# Editing a minibinder against a GIY-YIG nuclease family protein

The target is a GIY-YIG nuclease family protein from a Deltaproteobacteria bacterium.

Target sequence: MATSAWYVYLARCSDDSLYCGIARDVVARIAAHDAGLGAKYTRGRGPLHVLVIRRCRDKSKALRLEHAIKQLPRPAKAALTPTRLASLARRV

Starting binder: QEEEKEEEKKAKARREMTELLQSAYKELKEAGVSEDKILVILINLAKEFREKNGGPSPEEFAEIIKEVLKKNQ

Co-folded model of the target and the binder:
Amino acid sequence: MATSAWYVYLARCSDDSLYCGIARDVVARIAAHDAGLGAKYTRGRGPLHVLVIRRCRDKSKALRLEHAIKQLPRPAKAALTPTRLASLARRV
Amino acid sequence: QEEEKEEEKKAKARREMTELLQSAYKELKEAGVSEDKILVILINLAKEFREKNGGPSPEEFAEIIKEVLKKNQ
Repeated sequence: MATSAWYVYLARCSDDSLYCGIARDVVARIAAHDAGLGAKYTRGRGPLHVLVIRRCRDKSKALRLEHAIKQLPRPAKAALTPTRLASLARRV
Repeated sequence: QEEEKEEEKKAKARREMTELLQSAYKELKEAGVSEDKILVILINLAKEFREKNGGPSPEEFAEIIKEVLKKNQ
């Protein structure tokens, strides 16, 4: 992974809920979720199925994108594609 | 004896997952799939493999994915 990049990810939990987060090392972060070491929200709801990941140039952009994703209604979140995520990233 | 069987099982699972992910990366890259999408596919594939085979652990498959990505940069 590039040391300056941050990733935004959206995943489906085992109870069908959606989780959005950011990480510098997204692979390690997802592995931590599966190992039961993830956020309070995801404990007991793993393993996660990853839906989309997007590399951002820095943390500030990743945080803004994460916030924008979290503001989407669930149908829009569940329907995110790489193309729609790219569109959203341009607006933040 | 039980420890040896367990270690052989773990080593076999790691080798099989590595081969799977390496092959998948190569195929997806040749097909022109974006790096961000390749990453999603490899992660989910590793998780599916672990579910079916009982391993490698999440920490281990994270290491394997990173190795595959590093070798192919």

All structures and binding outcomes here are computed predictions, and none has been tested by experiment.

## Step 1: K47R+E59D+A62G

Would you expect K47R+E59D+A62G to help this binder engage the target? No, it should hinder engagement greatly, so the starting design remains our baseline. The binder's Arg47 keeps Lys47's hydrogen bond to the target's Leu48 backbone but loses the salt bridge to Asp34. Gly62 gives up alanine's packing on target Val27, and binder Pro58 loses packing too. Asp59 makes no lasting contact.

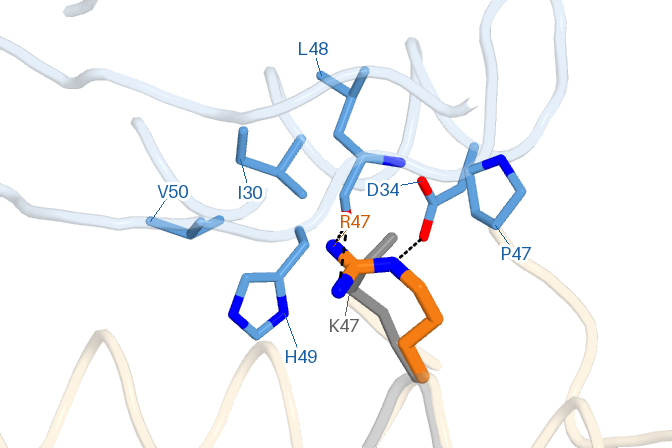
K47R, with the old side chain gray, the new one orange and target residues, including Asp34 and Leu48, blue. Dashes in these pictures mark polar contacts in a single prediction; the description keeps to bonds found in a majority of the models.

## Step 2: N44L+K47V+K66W

Is the N44L+K47V+K66W variant a stronger or weaker binder than the baseline? Much weaker, by prediction, with no reliable bound structure. In the baseline, binder Asn44 hydrogen-bonds to the target's Val50 backbone, while Lys47 and Lys66 pair with target Asp34 and Asp25. Leucine's side chain cannot hydrogen-bond, and neither valine nor tryptophan carries a charge.

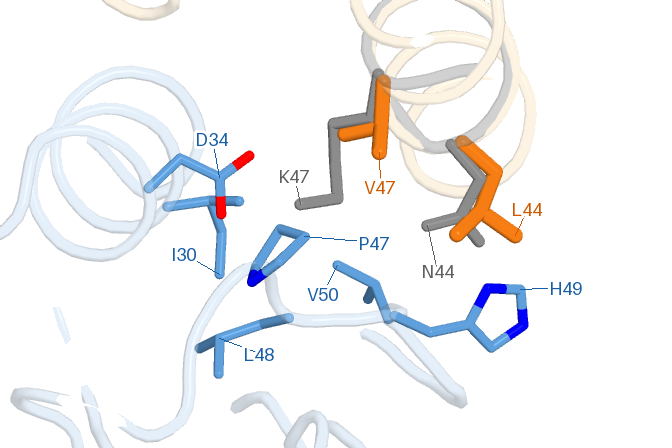
K47V and N44L, laid onto the baseline pose near target Asp34 and Val50.

## Step 3: K10R+I43A+F61M

Does K10R+I43A+F61M reduce binding? Yes, predicted binding falls sharply, and the binder's placement becomes uncertain. Its Ile43 and Phe61 only brush the target in the baseline, and Lys10 has no stable contact, so the contacts explain little. Shrinking Ile43 may leave a hollow beside target Val27 and Ile30.

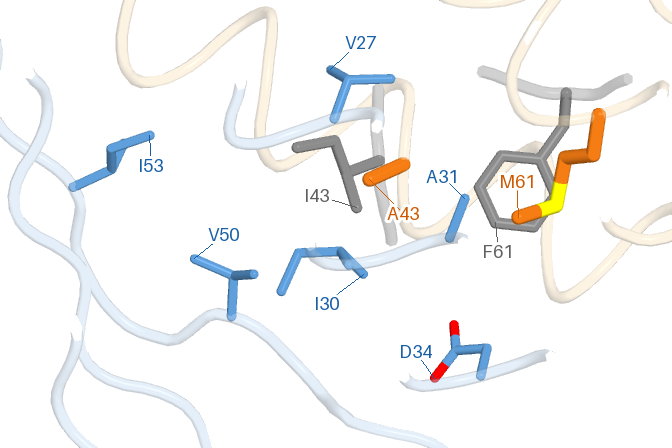
I43A and F61M beside target Val27, Ile30, Ala31 and Asp34.

## Step 4: V40I+I43L+K47G

Is V40I+I43L+K47G worth synthesizing if your goal is tighter binding? No, it is predicted to bind worse. Binder Ile40 keeps valine's partners, and Leu43 settles against target Val27 and Ile30. But Gly47 has no side chain for lysine's polar contacts, and binder Asp36 loses its hydrogen bond to the target's Arg55 backbone. These losses may outweigh the added packing.

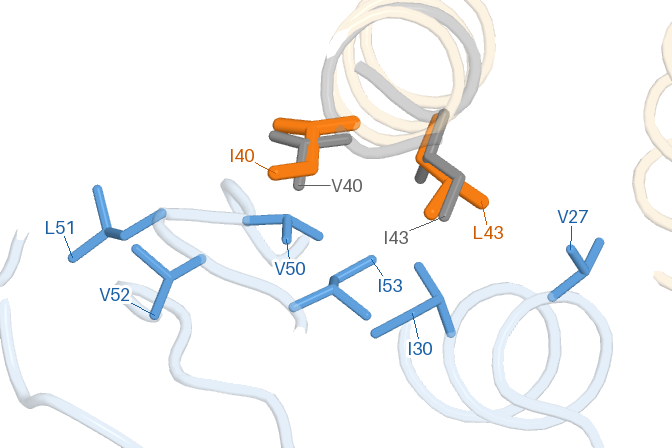
V40I and I43L with target Val27, Ile30, Val50 and Ile53.

## Step 5: L39V+A62E+I65F

In your view, does L39V+A62E+I65F make the binder stick better? No, modelled binding is far worse, and no dependable complex emerges. Binder Ala62 and Ile65 both rest on target Val27 in the baseline, where a charge or a bulky ring may fit poorly. Shortening Leu39 could also cost contact with target Ile53.

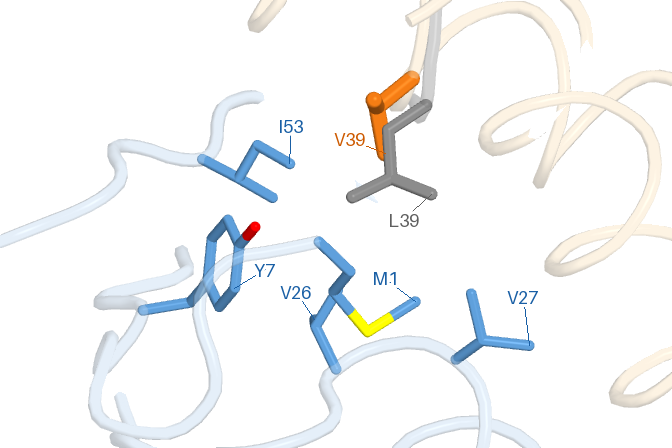
L39V near target Met1, Val27 and Ile53.

## Step 6: E59D+F61L+I65R

Is E59D+F61L+I65R expected to keep, gain or lose binding? It is likely to lose a great deal. The bound arrangement is unresolved, so we must reason from the baseline: Arg65 would put a long, charged side chain where isoleucine covers the target's hydrophobic Val27. The other edited residues have only glancing contacts there.

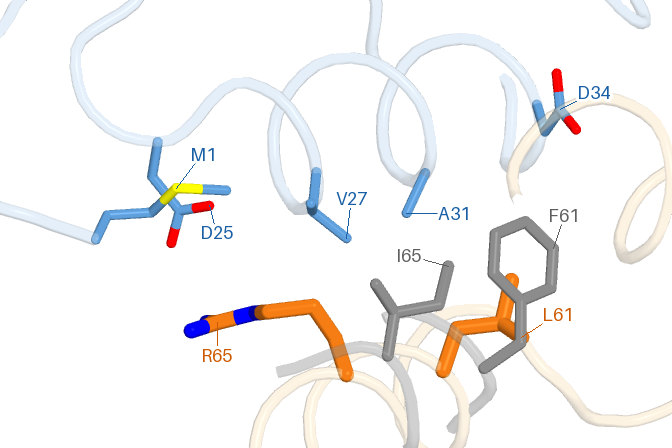
F61L and I65R, overlaid on the baseline pose near target Val27, Ala31 and Asp34.

## Step 7: V40L+I43L+I65R

Would you expect V40L+I43L+I65R to help engagement? No, it should hinder it severely, and the binder again has no clear placement. Arg65 is a recurring suspect, though it is never tried alone. The leucines preserve hydrophobicity but change shape, which could matter where binder Val40 meets the target strand at Val50, Val52 and Ile53.

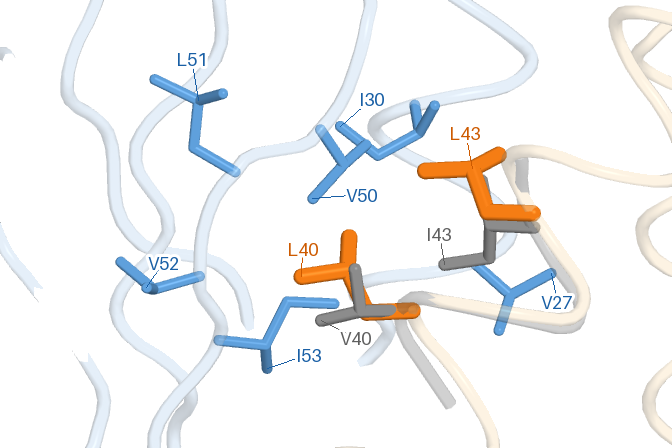
V40L and I43L, placed on the baseline pose beside target Val50, Val52 and Ile53.

## Step 8: P58F+A62W+K66Q

Is P58F+A62W+K66Q stronger or weaker than the baseline? It is predicted to be far weaker, without a trustworthy bound model. The binder's compact Pro58 and Ala62 normally lie against the target helix spanning Val27 to Ala35, and large rings may not fit there. Gln66 also lacks the charge that pairs with target Asp25.

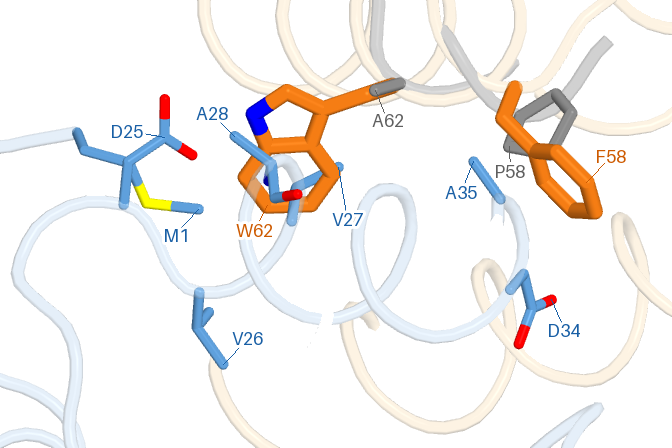
A62W and P58F, superimposed on the baseline pose near target Val27, Asp34 and Ala35.

## Step 9: N44L+P58V+K66L

Does N44L+P58V+K66L reduce binding? Yes, computed binding drops steeply, and the new contacts cannot be assigned. The leucines remove the groups that bond to the target's Val50 backbone and Asp25, while valine may not reproduce proline's fit. Hydrophobic side chains seem poor substitutes where the target offers polar partners.

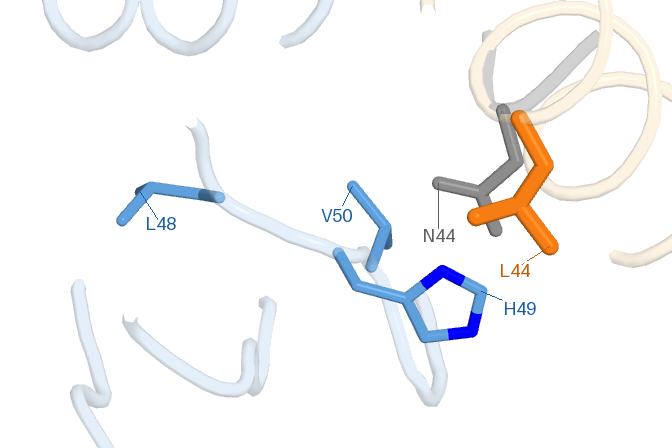
N44L, laid onto the baseline pose beside target Leu48, His49 and Val50.

## Step 10: E51A+F61Y+K66Y

Is E51A+F61Y+K66Y worth making for tighter binding? Yes, likely so: predicted binding improves, and this becomes the baseline. Where binder Phe61 only grazes target Ala31 and Asp34, Tyr61 packs against both and hydrogen-bonds to Asp34. Tyr66 trades lysine's salt bridge with target Asp25 for a hydrogen bond, and lies against Asp25 and Val27.

Tyrosine plausibly suits both sites because its ring covers nonpolar surface while its hydroxyl meets a carboxylate. Target Val27 also gains packing from binder Ile43 and loses it from Ala62. Position 51 has no steady contact before or after, but the three edits' contributions cannot be separated.

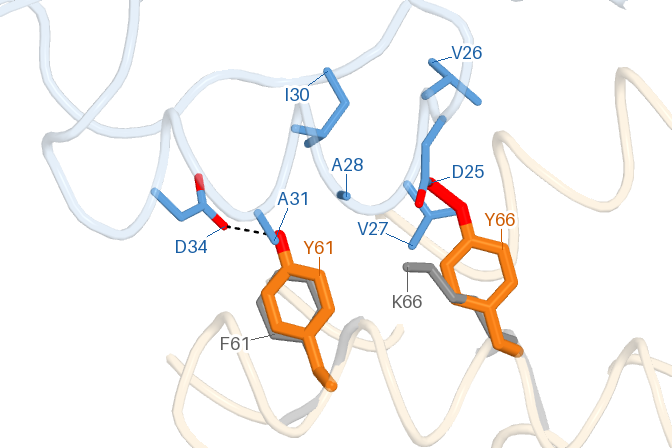
K66Y and F61Y with target Asp25, Val27, Ala31 and Asp34.

## Step 11: N44M+K47N+P58H

Do you think N44M+K47N+P58H makes the new baseline stick better? No, predicted binding is much worse, with no settled pose. Met44 cannot replace asparagine's hydrogen bond to the target's Val50 backbone, and Asn47 cannot form a salt bridge. His58 may also crowd target Ala31, Asp34 and Ala35.

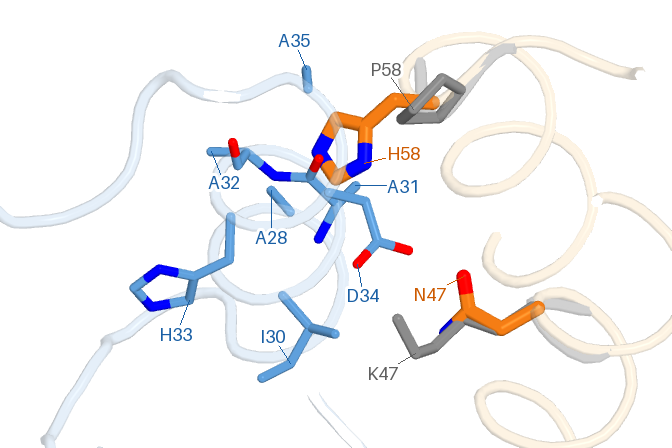
P58H and K47N, overlaid on the baseline pose near target Ala31, Asp34 and Ala35.

## Step 12: D36T+L39D+Y66I

Should D36T+L39D+Y66I keep, gain or lose binding? A large loss is expected, and the complex cannot be modelled reliably. Asp39 would bring a charge to where leucine touches target Ile53, and burying a charge is costly. Ile66 lacks the hydroxyl for target Asp25, and Thr36 may not reach the target's Arg55 backbone.

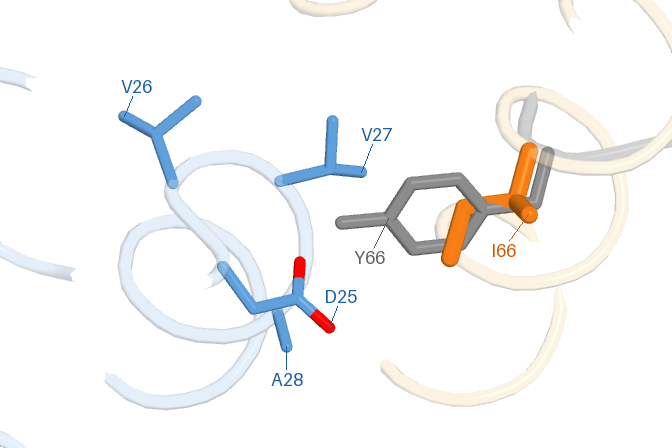
Y66I, placed on the baseline pose beside target Asp25 and Val27.

## Step 13: V40K+I43Y+K47H

Would you expect V40K+I43Y+K47H to help the binder engage? No, it should hinder it badly, and no convincing pose appears. In the baseline, binder Val40 and Ile43 meet valines and isoleucines on the target's strand and helix. A charged lysine and a bulky tyrosine probably disrupt that hydrophobic patch; the role of His47 is unclear.

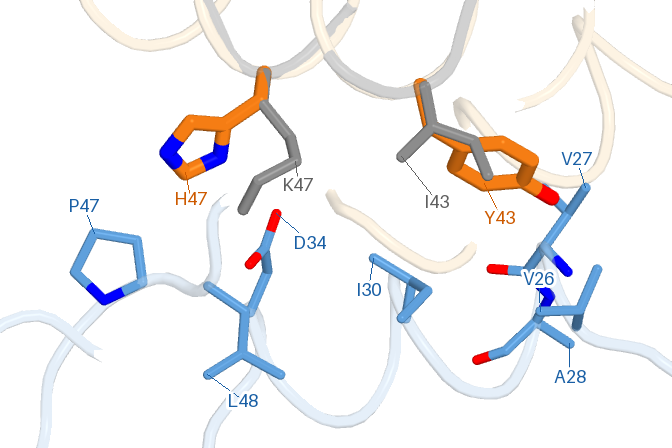
K47H and I43Y, superimposed on the baseline pose near target Val27, Ile30 and Asp34.

## Step 14: D36G+I65M+Y66F

Is D36G+I65M+Y66F a stronger or weaker binder than the baseline? Much weaker, in the prediction. Binder Met65 still touches target Val27, but Gly36 loses the bond to the target's Arg55 backbone, and Phe66 makes no lasting contact. Phenylalanine is tyrosine without the hydroxyl, which suggests that the bond to target Asp25 helps hold the ring in place.

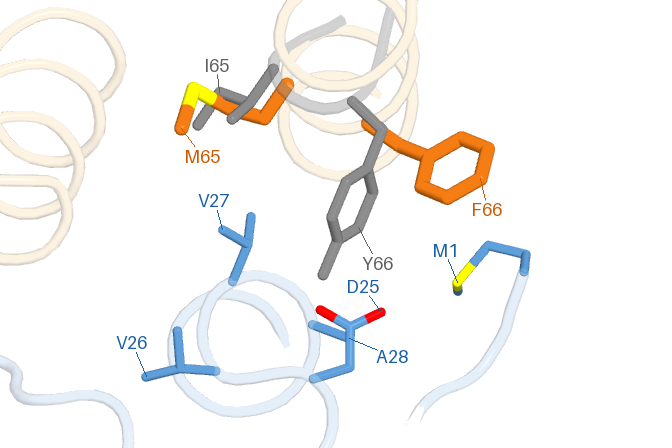
Y66F and I65M near target Asp25 and Val27.

## Step 15: I43L+R50H+A62S

Does I43L+R50H+A62S reduce binding? Yes, the predicted reduction is large, and the binder's position is uncertain. Leu43 may fit target Val27 and Ile30 differently from isoleucine, although it does pack there in step 4. Binder Arg50 and Ala62 make little or no contact in the baseline, so the size of the loss is unexplained.

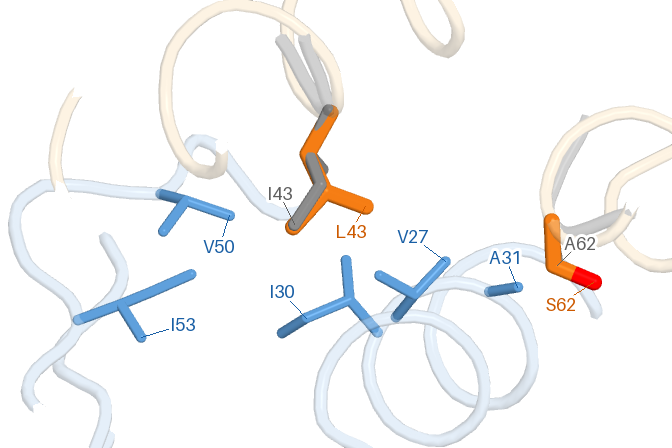
I43L and A62S beside target Val27, Ile30 and Ala31.

## Step 16: D36E+K47T+K71R

Is D36E+K47T+K71R worth synthesizing for tighter binding? Yes, probably: it is predicted to bind better and becomes the baseline. Binder Glu36 keeps the hydrogen bond to the target's Arg55 backbone but sheds aspartate's packing on Ile53 and Arg54. Thr47 gives up lysine's bonds to target Asp34 and Leu48, and position 71 still has no steady contact. These contacts do not explain the gain, but they show that Lys47 is dispensable in this setting.

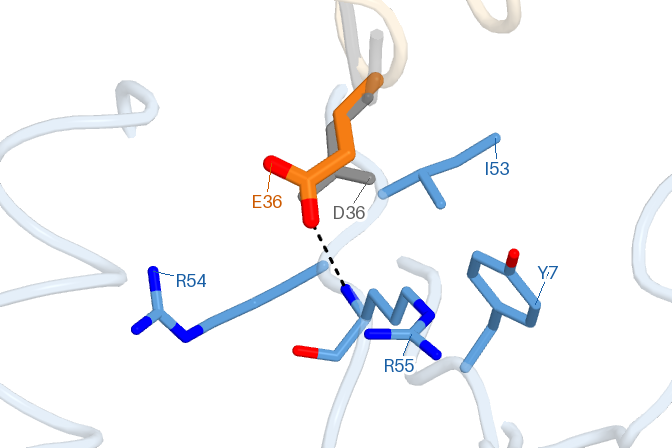
D36E with target Ile53, Arg54 and Arg55.

## Step 17: A31L+I43A+V68I

In your view, does A31L+I43A+V68I make the binder stick better? No, computed binding is far worse, with no reliable complex. Of the edited binder residues, only Ile43 steadily contacts the target, spanning its Val27, Ile30 and Val50. Alanine is probably too short for this, consistent with step 3, though the other edits could disturb the binder's fold.

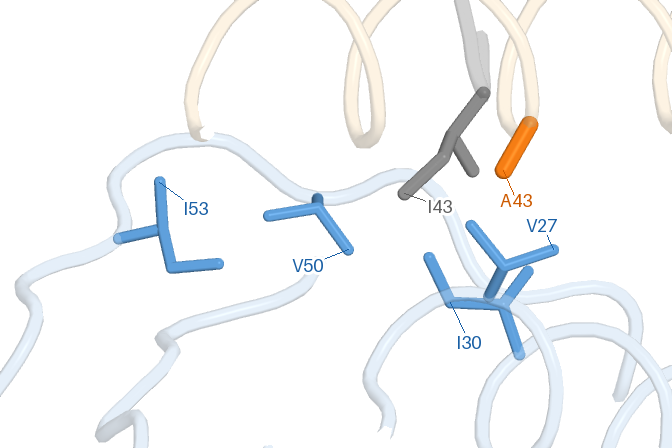
I43A among target Val27, Ile30, Val50 and Ile53.

## Step 18: L39M+E48R+P58K

Is L39M+E48R+P58K expected to keep, gain or lose binding? It is likely to lose heavily. Binder Met39 touches target Tyr7 in place of leucine's partners Val26, Val27 and Ile53. Lys58 adds a hydrogen bond to the target's Asp34 backbone but leaves Ala31, and binder Arg48 finds no stable partner. The new contacts apparently cannot repay the lost hydrophobic packing.

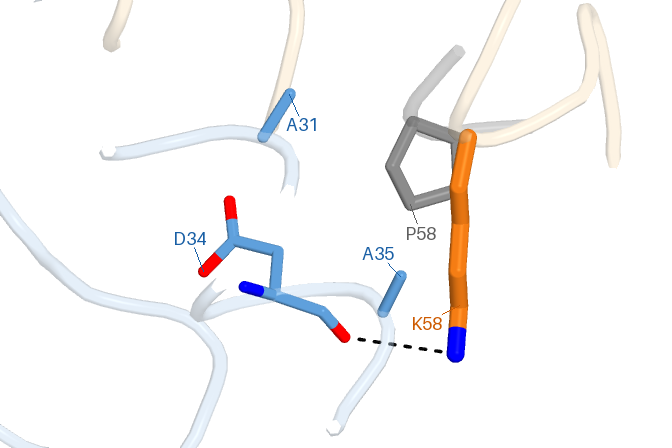
P58K beside target Ala31, Asp34 and Ala35.

## Step 19: E36N+E48T+Y66W

Would you expect E36N+E48T+Y66W to help engagement? No, it should hinder it, so the baseline stands. Binder Asn36 keeps the bond to the target's Arg55 backbone and adds packing, Trp66 preserves tyrosine's contacts, and binder Arg50 gains a salt bridge to target Asp34. Against this, Thr48 loses a faint contact with target His49, and binder Leu39 leaves target Val27. The contacts give no clear reason for the decline.

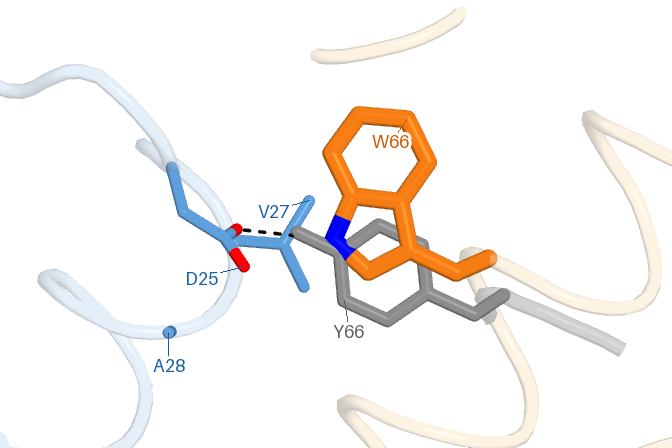
Y66W with target Asp25, Val27 and Ala28.

## What this target wants from a binder

The best design by prediction comes from step 16 and carries E51A+F61Y+K66Y together with D36E+K47T+K71R.

Final binder: QEEEKEEEKKAKARREMTELLQSAYKELKEAGVSEEKILVILINLATEFRAKNGGPSPEEYAEIIYEVLKRNQ

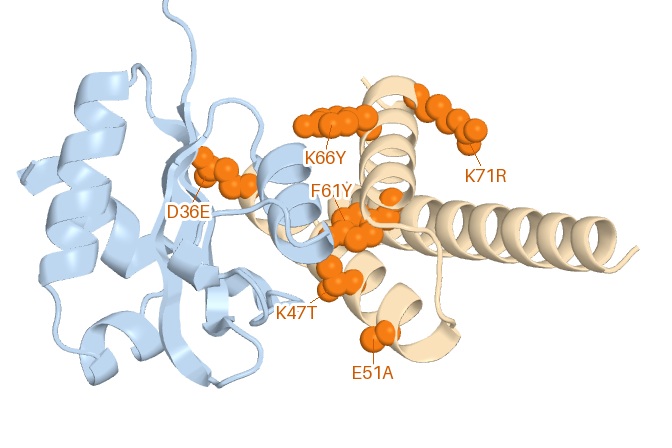
The final complex, with the target pale blue, the binder pale orange and side chains that differ from the start as orange spheres.

This design's interface is confidently modelled, but edits always come in groups, so preferences at single positions are inferences.

The predictions favor a branched aliphatic center. Leu39, Val40 and Ile43 on the binder's second helix, with Ile65 on its third, cover the target's helical Val26, Val27 and Ile30 and its strand residues Val50, Val52 and Ile53. A compact Pro58 suits the surface at target Ala31, Asp34 and Ala35, and alanine is the favored residue at binder position 62.

Around that center, they favor hydrogen bonds: binder Glu36 and Asn44 to the target backbone at Arg55 and Val50, and binder Tyr61 and Tyr66 to target Asp34 and Asp25. The starting lysine salt bridges need not be kept.

They disfavor charges in the hydrophobic center, large residues at binder positions 58 and 62, alanine at 43, and side chains unable to hydrogen-bond at 36, 44, 61 and 66. Even variants with conservative swaps at 39, 40, 43 or 65 fare worse, so the predictions favor preserving shape there as well as hydrophobicity.